The starting design is a 73-residue minibinder modelled against an HTH LytTR-type domain-containing protein from Spirosomataceae. Its first strand pairs with a target strand, and its first helix lies across the neighbouring side chains. All structures and binding changes described here are computed, not measured.

Target: MHKLRKNEPNEIIYLKADSNYTIFEFTNGEKDISGFTLKHHQEKPELKGFLRVNRAYLLNPKYIDRIIKQDSTFDIRLSDGTKTKVSRRRLQTIIPRAEKYSLFG

Starting design: QRAKITFYAPDEEGPRRGAKAAAKYLRRLLRQARSRRERRRIVHQFSPEKLRLMRPYLPPGEYAAIMGLAEEQ

Binder Lys4, Thr6 and Tyr8 form backbone hydrogen bonds with target Lys31 and Ile33. Binder Ile5, Ala22, Tyr25 and Phe46 gather around Ile33, while Tyr8, Pro10 and Arg17 meet target Phe36. Further along the helix, Ala21 and Lys24 rest against target Tyr21, and Arg28 forms a salt bridge with target Asp18. Each mutant carries edits to the binder and is compared with the reference, the best design up to that point.

With Lys4Gln+Ile5His, the reference is predicted to remain the better binder. Lys4, just before the strand, hydrogen-bonds through its backbone to target Lys31, and Ile5 leans on target Lys31 and Ile33. Neither replacement keeps a steady contact, and the binder adopts a different pose. Polar histidine may suit this hydrophobic spot poorly, though the edits are not separated.

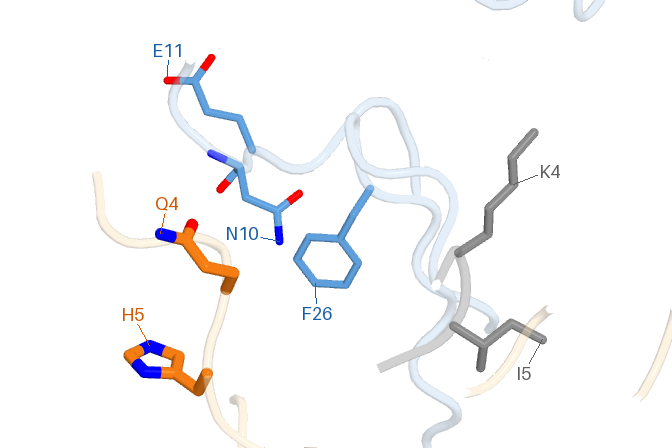
Lys4Gln+Ile5His near target Asn10, Glu11 and Phe26, with the old binder laid onto the new pose (old side chains gray, new ones orange, target residues blue). Here and below, any dashes link polar atoms that lie close in one sampled model; only those that persist from model to model count as bonds in the text.

The computed effect of Arg17Leu+Arg28Lys on binding is a large reduction. In the first helix, Arg17 lies against target Gly35 and Phe36, and Arg28 pairs with target Asp18. The mutant cannot be placed reliably. Lysine keeps its charge whereas leucine loses both charge and reach, so position 17 is the likelier cause.

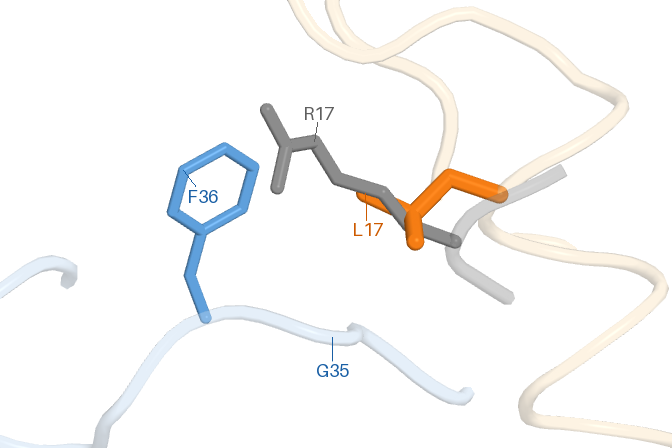
Arg17Leu beside target Gly35 and Phe36.

Our calculations indicate that Ala22Arg+Tyr25Ile strongly disfavors complex formation. Helix residues Ala22 and Tyr25 both touch target Ile33, with Tyr25 also covering target Ile23, and no dependable pose survives the change. Arginine probably crowds a small nonpolar space, while isoleucine lacks the ring's broad surface.

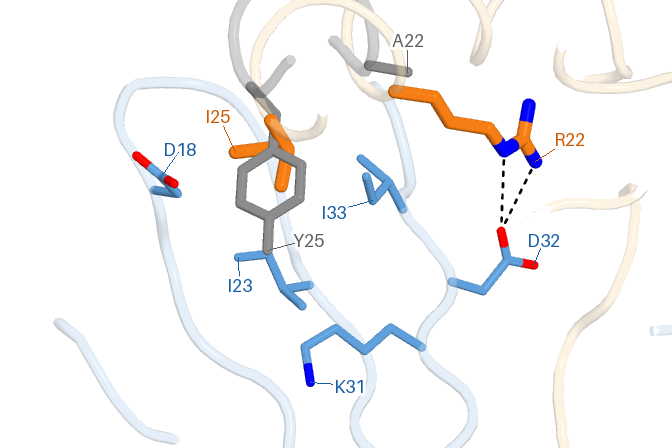
Ala22Arg+Tyr25Ile near target Ile23 and Ile33.

If Ala22Leu+Tyr25Asn is introduced, the predicted verdict for binding is severe impairment. The same contacts with the target isoleucines are at stake, and the pose is again uncertain. Leucine is nonpolar but may be too bulky, and asparagine offers little hydrophobic cover. Either edit could be responsible.

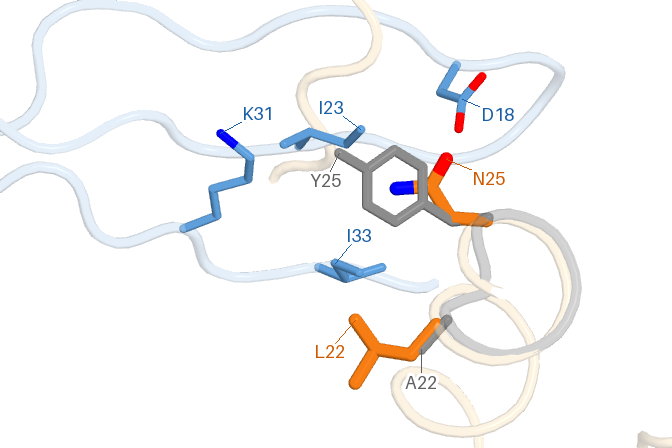
Ala22Leu+Tyr25Asn near target Ile23 and Ile33, laid onto the earlier design's pose.

Benchmarked against the reference, Arg17Leu+Ala21Asp ranks far lower for predicted binding. Besides removing the arginine beside target Phe36, it puts a carboxylate where Ala21 meets the ring of target Tyr21. No clear binding mode emerges. Burying a charge there would be costly, but Arg17Leu may account for the loss by itself.

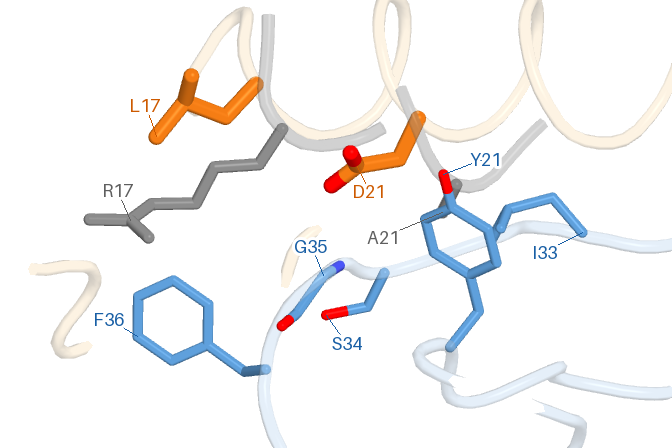
Arg17Leu+Ala21Asp near target Tyr21, Gly35 and Phe36.

If Lys20Phe+Ala22Asn is made, the binder is expected to bind much worse. Helix residue Lys20 only grazes target Tyr21, whereas Ala22 sits against target Ile33. The mutant's placement is unreliable. A larger, polar group beside Ile33 is a plausible cause, although the phenylalanine may contribute.

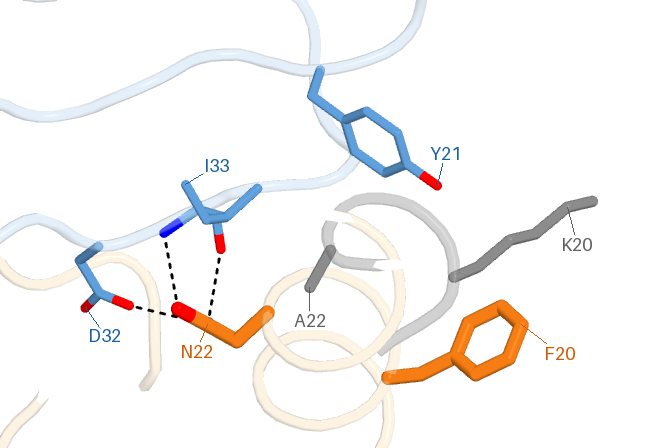
Lys20Phe+Ala22Asn near target Tyr21 and Ile33.

With Arg17Glu+Ala21Glu, the reference is predicted to remain by far the better binder. Acidic side chains replace those touching target Gly35, Phe36 and Tyr21, and the model settles on no pose. These aromatic surfaces, with target Asp18 nearby, probably offer little to compensate negative charge.

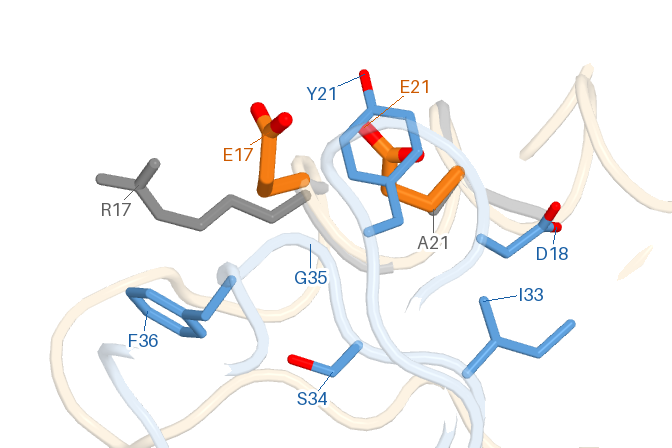
Arg17Glu+Ala21Glu near target Asp18, Tyr21 and Phe36, laid onto the earlier design's pose.

The modelled effect of Tyr8Ile on binding is a large reduction. Tyr8, in the loop after the strand, nestles among target Phe24, Ser34, Phe36 and His41 and forms a backbone hydrogen bond with target Ile33. This edit alone leaves the pose unresolved, suggesting that a short, branched side chain cannot replace a flat ring in this aromatic cluster.

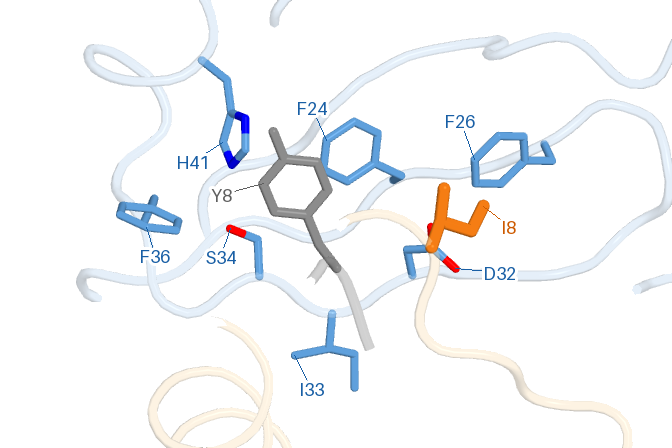
Tyr8Ile near target Phe24, Phe36 and His41, laid onto the earlier design's pose.

Our calculations indicate that Pro10Ile+Lys24Arg strongly disfavors the complex. Loop residue Pro10 touches target Phe36, while Lys24 lies along target Tyr21 and hydrogen-bonds to target Ser19. The mutant has no trustworthy placement. Losing proline may loosen the loop, or arginine's bulkier tip may fit badly.

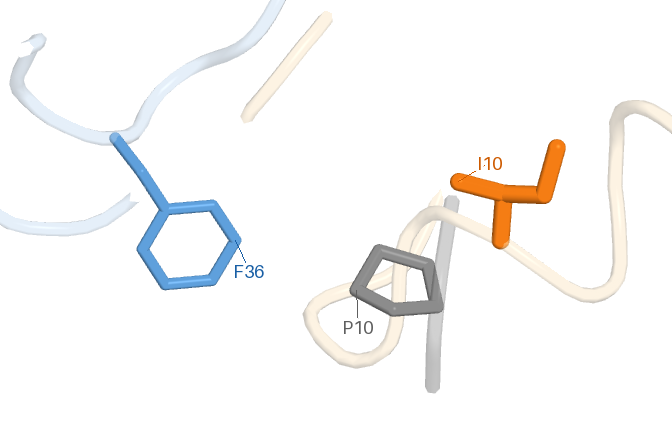
Pro10Ile beside target Phe36, laid onto the earlier design's pose.

If Lys4Ala is introduced, the predicted verdict for binding is impairment. Alanine keeps the backbone hydrogen bond with target Lys31, so the contacts do not explain the decline. Loss of positive charge near target Glu30 is one possibility.

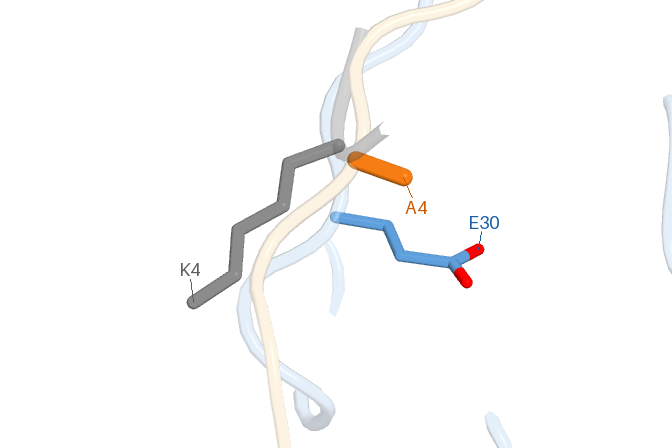
Lys4Ala beside target Glu30.

Against the reference, Lys4Tyr+Ile5Tyr ranks far lower for predicted binding. Large rings replace the residues that meet target Lys31 and Ile33 at the start of the strand, and the pose becomes uncertain. Tyrosine may be too large for the space Ile5 fills, and the charge at position 4 is again lost.

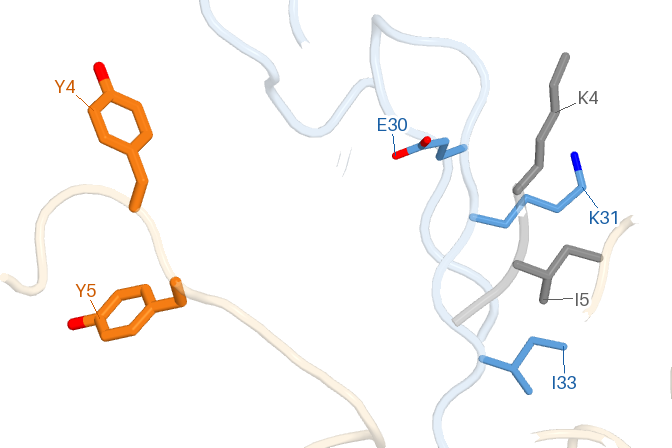
Lys4Tyr+Ile5Tyr near target Glu30, Lys31 and Ile33, laid onto the earlier design's pose.

If Pro15Phe is made, the binder is expected to bind better. Neither residue at this position, early in the first helix, touches the target steadily, and the hydrogen bond from binder Lys24 to target Ser19 disappears. The contacts leave the gain unexplained, though the edit might alter how the helix begins. This mutant becomes the reference.

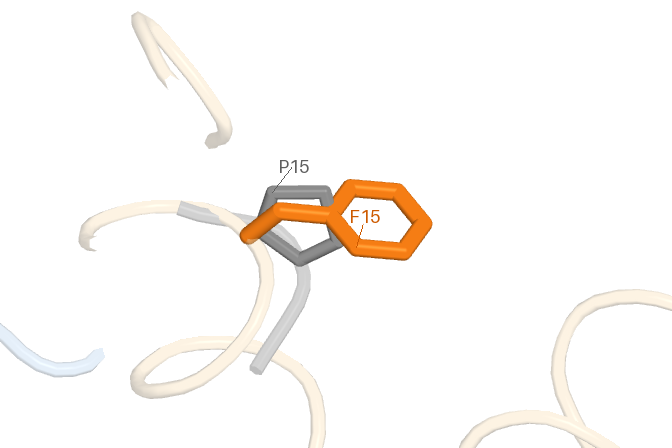
Pro15Phe, with no target residue close enough to be drawn.

With Arg2Lys, the reference is predicted to be roughly matched as a binder. In the reference, Arg2 reaches from the N-terminal loop to form a salt bridge with target Glu30. Lysine keeps the charge without a steady contact, so that particular bridge seems dispensable. The edit is not retained.

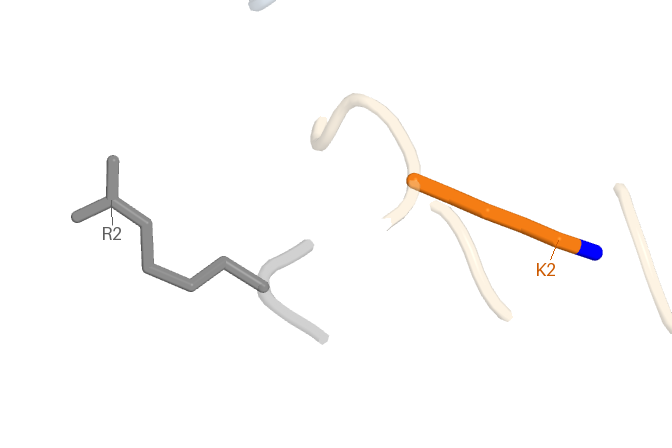
Arg2Lys, with the old binder laid onto the new pose and no target residue close enough to be drawn.

The computed effect of Phe7Met on binding is about neutral. Both side chains at this strand position only brush target Asp32 and Ile33, and binder Thr6 regains a hydrogen bond to the backbone of target Lys31. Another sizeable hydrophobic residue apparently serves equally well. The reference keeps Phe7.

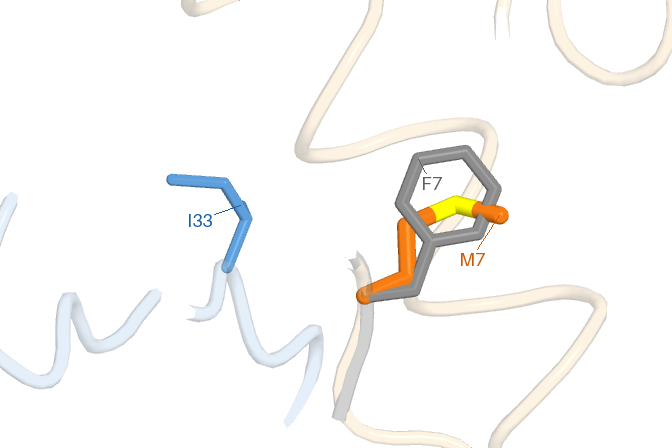
Phe7Met beside target Ile33.

Our calculations indicate that Gly18Gln strongly disfavors complex formation. Gly18 lies on the helix face next to target Ile33 and Gly35, touching them only lightly, and with glutamine no reliable pose is found. The absence of a side chain probably lets the helix approach the target closely.

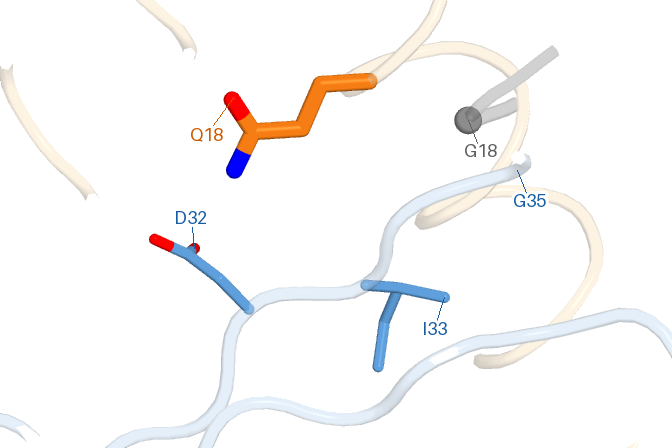
Gly18Gln near target Asp32, Ile33 and Gly35.

If Thr6Ser+Arg28Lys is introduced, the predicted verdict for binding is improvement. Ser6 preserves the strand's backbone hydrogen bonds with target Lys31 and Ile33. Lys28 keeps the salt bridge with target Asp18 but lacks the hydrogen bond that Arg28 makes to target Tyr21 in the reference. These contacts do not account for the gain, and neither edit can be credited alone. Both are carried into the new reference. That lysine is tolerated here also points toward Arg17Leu as the problem in their earlier pairing.

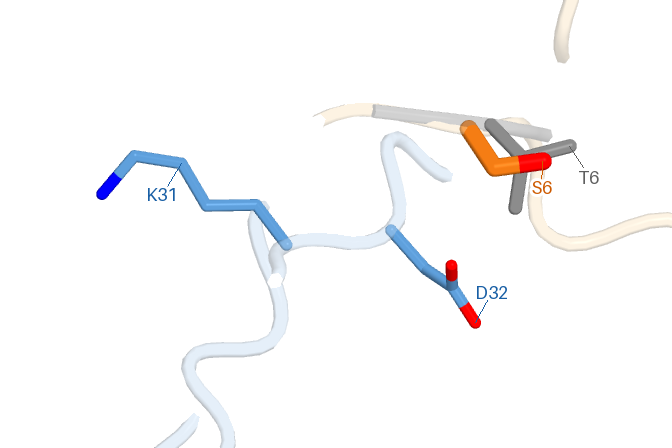
Thr6Ser beside target Lys31 and Asp32.

Benchmarked against the reference, Ala64Arg+Leu69Tyr ranks about equally for predicted binding. Both positions lie in the fourth helix and make no steady target contact before or after, which probably explains the indifference. Neither edit is kept.

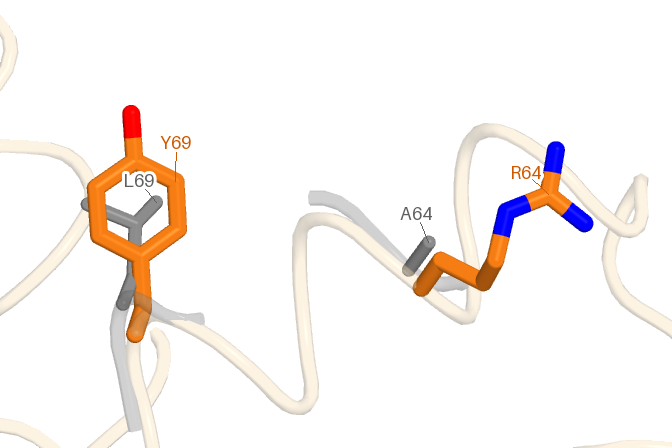
Ala64Arg+Leu69Tyr, with no target residue close enough to be drawn.

If Phe7Gln is made, the binder is expected to bind much worse. The light contact with target Asp32 and Ile33 vanishes and the pose shifts. Binder Tyr8 gains contacts with target Ile12 and Lys44 and a hydrogen bond to target His41, but Lys4 loses its backbone bond and Ile5 leaves target Lys31 and Ile33. Since methionine is tolerated, hydrophobic bulk at position 7 seems to help hold the strand in place.

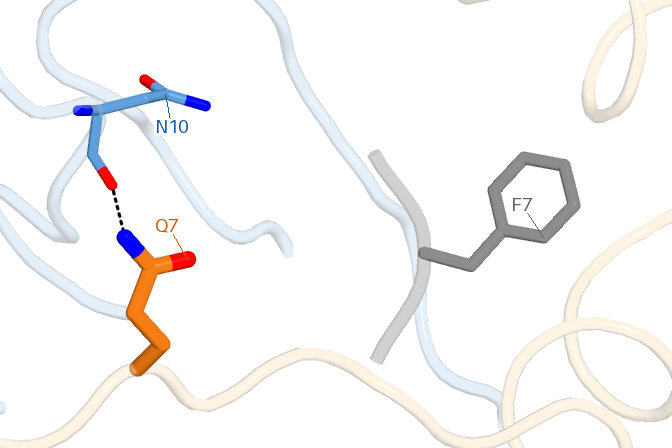
Phe7Gln near target Asn10, with the old binder laid onto the new pose.

The best design overall is Thr6Ser+Pro15Phe+Arg28Lys. Its interface is modelled with confidence, and it is predicted to bind far better than the starting design.

Final design: QRAKISFYAPDEEGFRRGAKAAAKYLRKLLRQARSRRERRRIVHQFSPEKLRLMRPYLPPGEYAAIMGLAEEQ

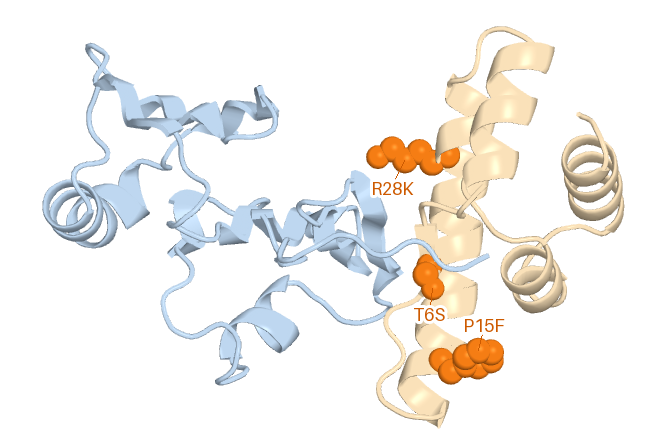
The final complex, with the target pale blue, the binder pale orange and side chains that differ from the start as orange spheres.

For this target, the predictions favor a binder strand paired with target Lys31 and Ile33 through the backbone of positions 4, 6 and 8. They favor lysine at 4, a small hydroxyl residue at 6, a hydrophobic residue at 7, and tyrosine at 8 among target Phe24, Phe36 and His41. On the helix, they favor glycine at 18, a positive charge at 28 facing target Asp18, and phenylalanine over proline at 15, away from the interface.

Evidence from paired edits, which is less decisive, supports Ile5, Ala22 and Tyr25 around target Ile33, Ala21 against target Tyr21, and Arg17, which in the final design also hydrogen-bonds to the backbone of target Gly35. The changes to avoid, by these predictions, are added bulk at 18 or 22, acidic residues at 17 or 21, polar residues at 5 or 7, and loss of the rings at 8 or 25.